Shaping a nanobody against a NifU domain protein

The target is a NIF system FeS cluster assembly NifU C-terminal domain-containing protein from Chloroflexota, possibly just one domain of it: MTEQDFTFEEQVNGLIEQISAYIEHYHGGSVELDRIEGRTVFVRLGGACEDCPLSPATLQGWVAGTLRQFFPDIVVEETTSC

The starting binder is a 120-residue nanobody: QVQLQESGGGLVQAGGSLRLSCAASGSNFRVLDMGWYRQAPGKEREQVAGIDFEGGTNYADSVKGRFTISRDNDTVYLQMNSLKPEDTAVYYCAAIALVLRPSARLPKYWGQGTQVTVSS

Modelled complex:
């Protein structure tokens, strides 16, 4: 077991990168970390999801819900969809 | 870390059925996709069935109509009917999961495998 010594920002960035890799590989969209302000995480959703089973609103909700499973007090905002 | 544990393998006669189970456990993780792979001696590991976080399924052509994948949260099942000797292999559970660490990679986790042997 590796001891964890990561900051909140490092962990959130890691989660966003993992989420983006999943979305890009399996659904054709993207998620990028824009910035973090306190416990608020701003994300940018991109890419075309015409064949993706997730709508942009569902994707944002799923990303927020997924992050809250790790950090219950986190707030997720979308900065710009395009 | 995420650990995957398979169960349900064994010896069965051709035409029989088996049900495999695989449970994910660990801390600070969220399972997205789960699936089953198999590897027969001297062959490469191949995908058998997969199920995504919304429940969408896919199957290898060789098992369509005979195998059914299903999921209950972090546990995945494989119902194998009408088994044939060529289904003999080690069956591996696999999962794609998010973990709480600074990682740029899409982590995929594997179980240790369970032997399925179909006698003619």
């Amino acid at each position: 077991m590796t001891e964890q010594d990561f900051t909140f920002e490092e962990q959130v960035n890691g989660l966003i990168e993992q989420i983006s890799a999943y979305i890009e590989h399996y659904h054709g969209g993207s998620v990028e970390l824009d910035r973090i302000e306190g416990r608020t995480v701003f994300v940018r959703l991109g890419g075309a999801c015409e064949d993706c089973p997730l709508s942009p609103a569902t994707l944002q909700g799923w990303v927020a819900g997924t992050l809250r499973q790790f950090f219950p007090d986190i707030v997720v905002e979308e900065t710009t969809s395009c | 870390q995420v650990q995957l544990q398979e169960s349900g393998g064994g010896l069965v006669q051709a035409g029989g059925s088996l049900r495999l189970s695989c449970a994910a456990s660990g801390s600070n993780f969220r399972v997205l996709d789960m699936g089953w792979y198999r590897q027969a001696p001297g062959k490469e590991r191949e995908q058998v069935a997969g199920i995504d976080f919304e429940g969408g399924t896919n199957y290898a052509d060789s098992v369509k109509g005979r195998f059914t994948i299903s999921r209950d949260n972090d546990t995945v099942y494989l119902q194998m009917n009408s088994l044939k000797p060529e289904d003999t292999a080690v069956y591996y559970c696999a999962a794609i999961a998010l973990v709480l660490r600074p990682s740029a990679r899409l982590p995929k986790y594997w179980g240790q495998g369970t032997q399925v042997t179909v006698s003619s």

The site is mostly helical. At the outset, the binder's CDR3 lies against target Leu15, Gln18, Ile19 and Phe70, while CDR1 and CDR2 meet target Tyr22 and Trp62. Numbering runs sequentially along each chain, with no antibody scheme.

All structures and binding effects here are computed, not measured. Each design is built from, and compared with, the best so far, called the reference.

1. Does p.Phe29Leu + p.Arg30Ser + p.Leu106Ile improve binding, or is it a liability? It's a large predicted liability. In the reference, binder Arg30 hydrogen-bonds to target Gln69, and binder Leu106 rests on target Ala21 and Tyr22. The variant cannot be placed reliably, so the cause stays open.

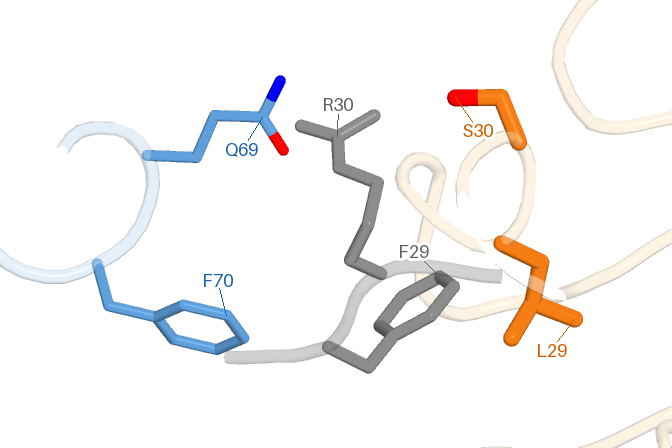
Mutations p.Arg30Ser + p.Phe29Leu are overlaid on the reference pose, old side chains gray and new ones orange, with target Gln69 and Phe70 in blue. Each close-up shows one of several predicted models, with close polar atoms joined by dashes; the text counts only contacts that most of the models share.

2. Is p.Val99Thr + p.Pro107Tyr likely to strengthen binding? No, it is predicted to be about neutral, and the reference stays. The pose shifts: binder residue 99 loses its backbone hydrogen bond to target Gln18, while binder Arg30 switches its bond from target Gln69 to Thr66. Gains and losses may cancel.

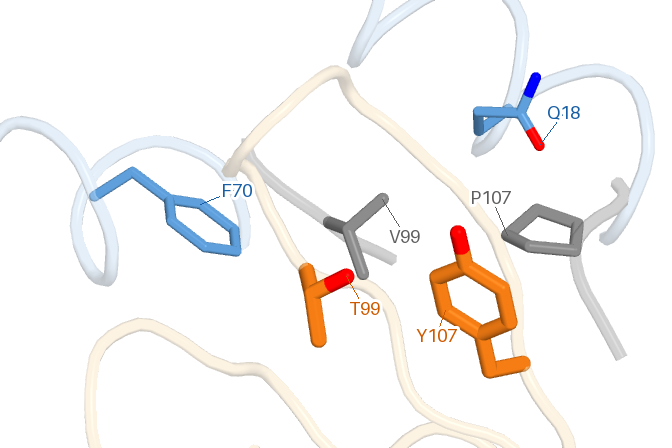
Mutations p.Val99Thr + p.Pro107Tyr appear with target Gln18 and Phe70.

3. Any binding penalty from p.Arg30His + p.Val99Ile? Yes, a heavy one is predicted. The original residues hydrogen-bond to target Gln69 and Gln18 respectively, but no trustworthy pose emerges to show what becomes of those bonds.

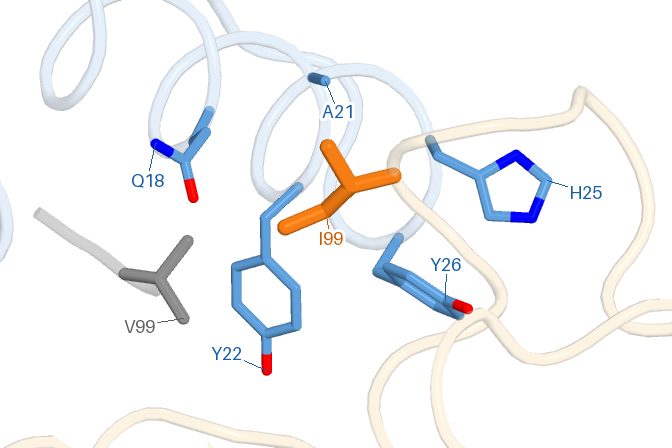
Mutation p.Val99Ile is overlaid on the reference pose, with target Gln18, Ala21 and Tyr22.

4. Does p.Arg30Val + p.Arg105Glu hurt binding? No, it is predicted to help, and this becomes the reference. Binder Val30 gives up arginine's hydrogen bond but still sits against target Gln69 and Phe70, while binder residue 105 only grazes target Gln18 either way. A compact nonpolar side chain may suit that patch, or less positive charge may help.

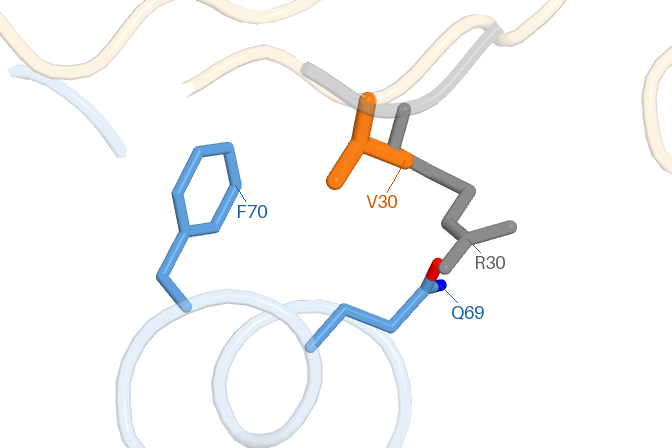
Mutation p.Arg30Val appears with target Gln69 and Phe70.

5. Does p.Asp33Asn + p.Phe53Tyr + p.Ile96Phe improve binding, or is it a liability? It's a severe liability in the prediction. In the reference, binder Asp33 hydrogen-bonds to target Tyr22 and Tyr26, and binder Phe53 meets target Tyr22 and Trp62. The mutations may disturb this aromatic patch, though there is no dependable pose to check.

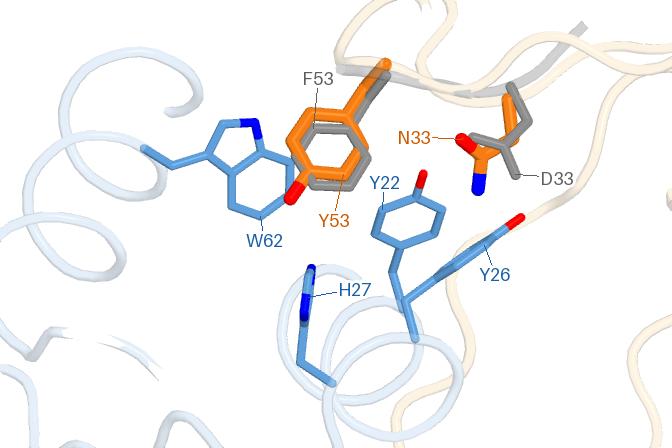
Mutations p.Phe53Tyr + p.Asp33Asn are overlaid on the reference pose, with target Tyr22, Tyr26 and Trp62.

6. Is p.Phe53Val + p.Val99Thr + p.Leu100Pro likely to strengthen binding? Yes, the prediction improves, and all three carry forward. Binder Pro100 keeps leucine's contacts with target Gln11, Leu15 and Phe70, and binder Thr99 retains the backbone bond to target Gln18. Proline may stiffen CDR3 usefully, offsetting binder Val53's lost contact with target Trp62, but its effect isn't isolated.

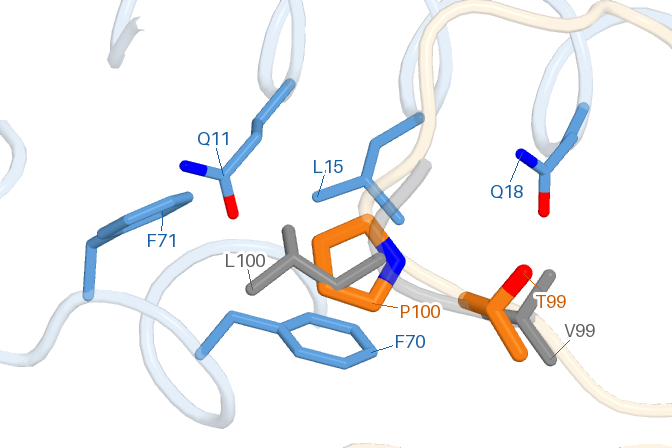
Mutations p.Leu100Pro + p.Val99Thr appear with target Gln11, Leu15, Gln18 and Phe70.

7. Any binding penalty from p.Ala97Phe + p.Leu98Asn + p.Leu106Ala? Yes, a large computed penalty. The reference's Leu98 nestles against target Gln18, Ile19 and Phe70, a largely greasy spot that polar asparagine probably suits poorly. The variant finds no reliable placement to confirm this.

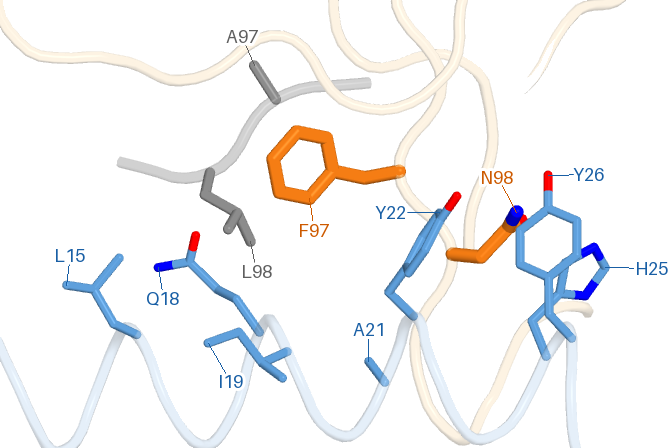
Mutations p.Leu98Asn + p.Ala97Phe are overlaid on the reference pose, with target Leu15, Gln18, Ile19 and Tyr22.

8. Does p.Leu32Ile + p.Gly56Glu + p.Pro100Leu hurt binding? Yes, predicted binding suffers badly. Binder Ile32 and Leu100 gain contact with target Trp62 and Phe71 respectively, but binder Asp33 and Val53 let go of target Tyr26 and Tyr22. Those losses, or proline's missing rigidity, may outweigh the gains. Binder Glu56 makes no lasting contact.

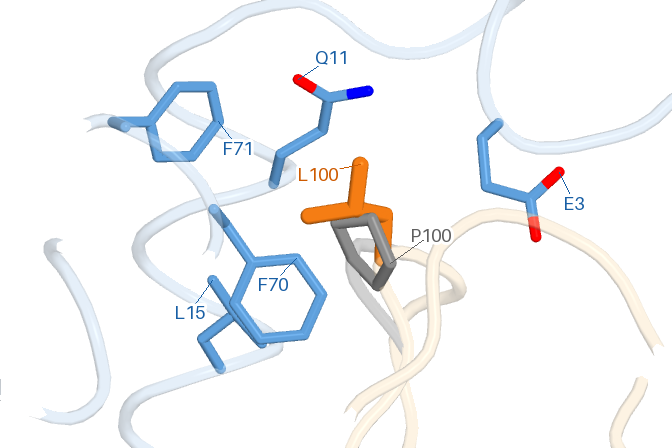
Mutation p.Pro100Leu appears with target Gln11, Leu15, Phe70 and Phe71.

9. Does p.Thr99Lys + p.Leu106Gly improve binding, or is it a liability? It's a major predicted liability. Binder Lys99 keeps the backbone bond to target Gln18, but glycine cannot replace binder Leu106's packing against target Gln18 and Tyr22. Lost packing and a looser loop are plausible causes, as is the added charge.

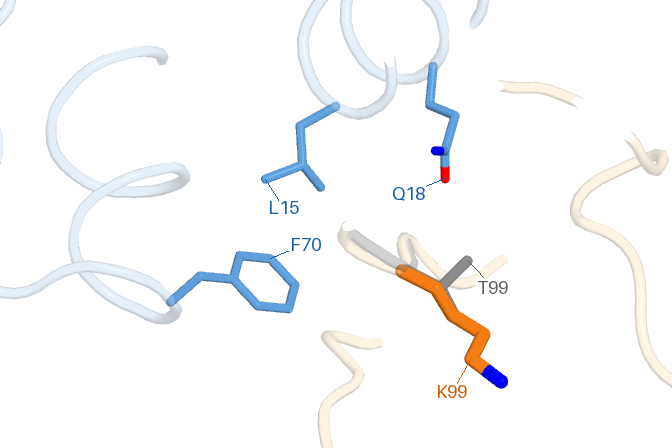
Mutation p.Thr99Lys appears with target Leu15, Gln18 and Phe70.

10. Is p.Leu32Ile + p.Val53Phe + p.Glu54Met likely to strengthen binding? Yes, a gain is predicted, making this the reference. Binder Phe53 lies among target Tyr22, Ile23, His27, Leu54 and Trp62, with a backbone hydrogen bond to that tyrosine. Binder Ile32 adds contact with target Trp62, while binder Met54 only brushes target Thr58. Fuller coverage of this hydrophobic patch probably helps.

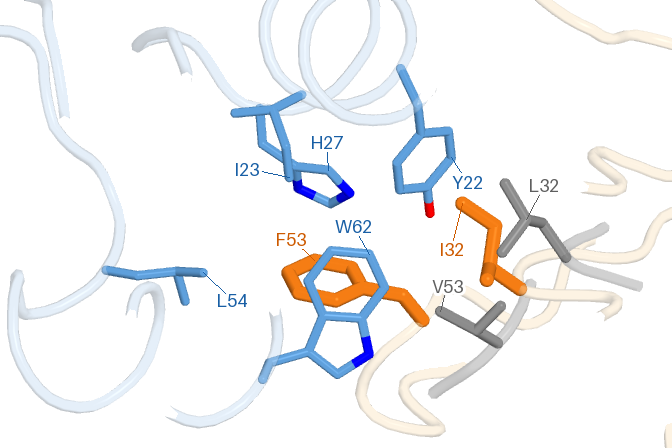
Mutations p.Val53Phe + p.Leu32Ile appear with target Tyr22, Ile23, His27, Leu54 and Trp62.

11. Any binding penalty from p.Phe53Trp + p.Ile96Val + p.Pro100Gly? Yes, a steep one is modelled. Despite its size, binder Trp53 misses target Ile23 and His27. Binder Val96 no longer reaches target Tyr22, and binder Gly100 leaves target Leu15. Packing thins at every mutated position, so the blame may be shared.

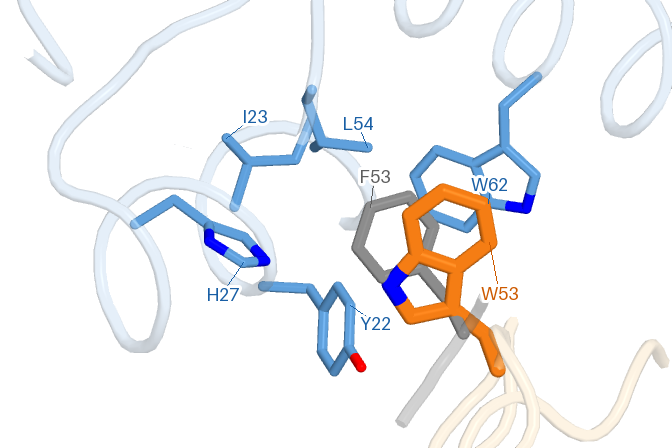
Mutation p.Phe53Trp appears with target Tyr22, Ile23, His27 and Trp62.

12. Does p.Met54Glu + p.Leu98Ser + p.Ala104Asn hurt binding? Yes, computed binding falls sharply. Small, polar Ser98 in the binder loses leucine's hold on target Ile19 and Phe70, and binder Phe53 slips off target Ile23 and His27. New contacts from the other mutations, with target Trp62 and Glu17, apparently cannot compensate.

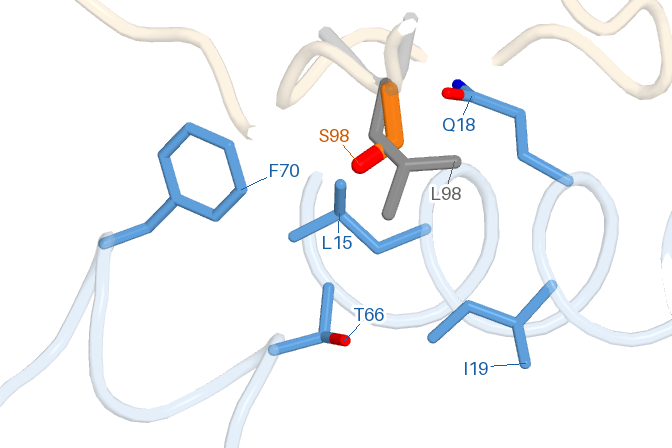
Mutation p.Leu98Ser appears with target Gln18, Ile19 and Phe70.

13. Does p.Leu98Phe + p.Lys108Tyr improve binding, or is it a liability? It's a predicted liability. Binder Phe98 extends to target Tyr22, Trp62 and Thr66, and binder Tyr108 hydrogen-bonds to target Tyr26. However, binder Phe53 loses its backbone bond and its contact with target Ile23, suggesting that extra bulk disturbs the neighboring fit.

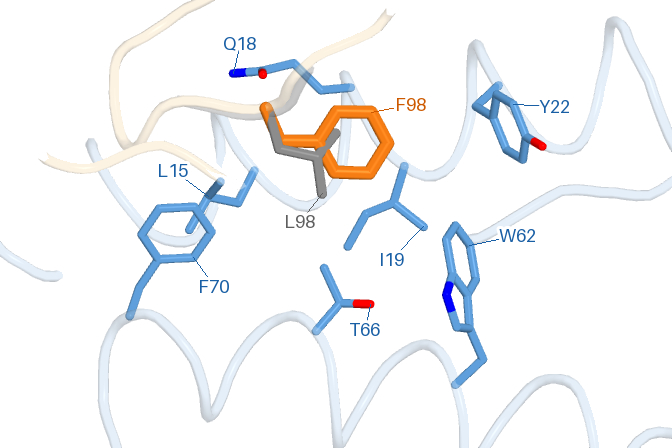
Mutation p.Leu98Phe appears with target Ile19, Tyr22, Trp62 and Phe70.

14. Is p.Phe29Leu + p.Pro100Glu + p.Ser103Asn likely to strengthen binding? No, it is expected to weaken it greatly. Binder Glu100 keeps target Phe70 but loses target Gln11 and Leu15, and binder residues 101, 103 and 107 give up contacts with target Gln18. A flexible, charged residue may substitute poorly for proline here.

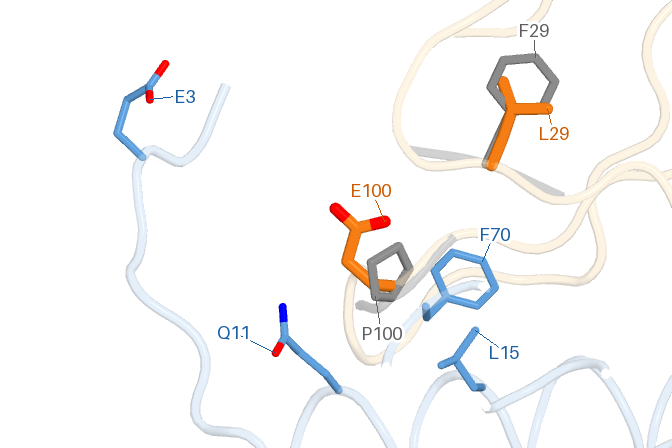
Mutations p.Pro100Glu + p.Phe29Leu appear with target Gln11, Leu15 and Phe70.

15. Any binding penalty from p.Phe53Arg + p.Pro100Tyr + p.Ser103Asn? Yes, the predicted penalty is large. Arginine would bring charge into the hydrophobic patch that binder Phe53 fills, and tyrosine would remove proline's constraint on CDR3. Without a credible pose, both explanations remain conjecture.

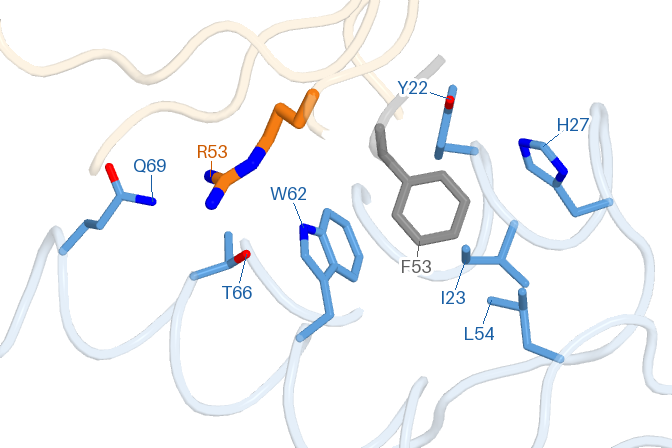
Mutation p.Phe53Arg is overlaid on the reference pose, with target Tyr22, Ile23, His27 and Trp62.

16. Does p.Asn28Gln + p.Phe53Gly + p.Leu98Ile hurt binding? Yes, it hurts modelled binding. Binder Gly53 makes a backbone hydrogen bond to target Trp62 but forfeits all the ring's packing. That seems the likeliest cost, since binder Ile98 keeps leucine's partners and adds target Leu15, while binder Gln28 stays peripheral.

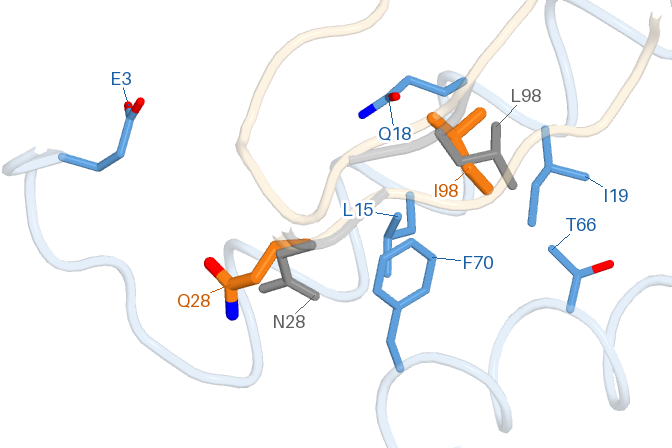
Mutations p.Leu98Ile + p.Asn28Gln appear with target Leu15, Gln18, Ile19 and Phe70.

17. Does p.Asp33Trp + p.Ala104Pro improve binding, or is it a liability? It's computed to be a liability. Binder Trp33 still touches target Tyr22, but aspartate's hydrogen bond to it disappears, as does binder Phe53's. Binder Pro104 settles against target Glu17, which seems too little to repay those polar contacts.

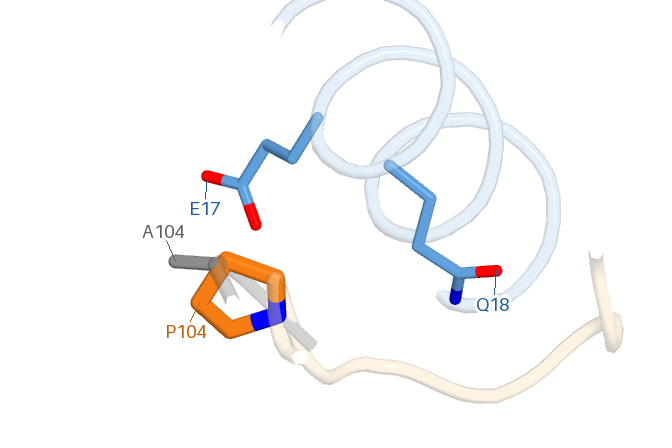
Mutation p.Ala104Pro appears with target Glu17 and Gln18.

The best overall is design 10, predicted to bind far better than the start. It carries p.Arg30Val + p.Leu32Ile + p.Glu54Met + p.Val99Thr + p.Leu100Pro + p.Arg105Glu, with the binder's original Phe53 restored.

Its sequence is: QVQLQESGGGLVQAGGSLRLSCAASGSNFVVIDMGWYRQAPGKEREQVAGIDFMGGTNYADSVKGRFTISRDNDTVYLQMNSLKPEDTAVYYCAAIALTPRPSAELPKYWGQGTQVTVSS

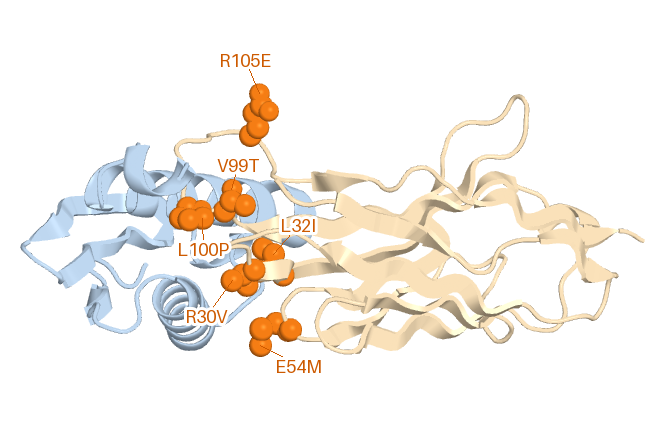
The final complex shows the target in pale blue and the binder in pale orange, with side chains that differ from the start as orange spheres.

What does this target want? The predictions favor well-fitted hydrophobic side chains on the binder: Phe53 and Ile32 against target Tyr22 and Trp62, Leu98 against target Ile19 and Phe70, and Leu106 along the target helix from Ala21 to Tyr26. They also favor the binder's compact Val30 and rigid Pro100 beside target Phe70. Hydrogen bonds complete the fit, from binder Asp33 to target Tyr22 and from the binder backbone at 99 and 101 to target Gln18.

Because mutations always come in groups, advice on any single position is an inference. Still, the predictions argue against polar or bulkier residues at binder position 98, removing the side chain at 106, replacing Asp33 or Pro100, and putting glycine, arginine or a larger aromatic at 53. Even added contacts can accompany weaker predicted binding when the fit around target Tyr22 loosens.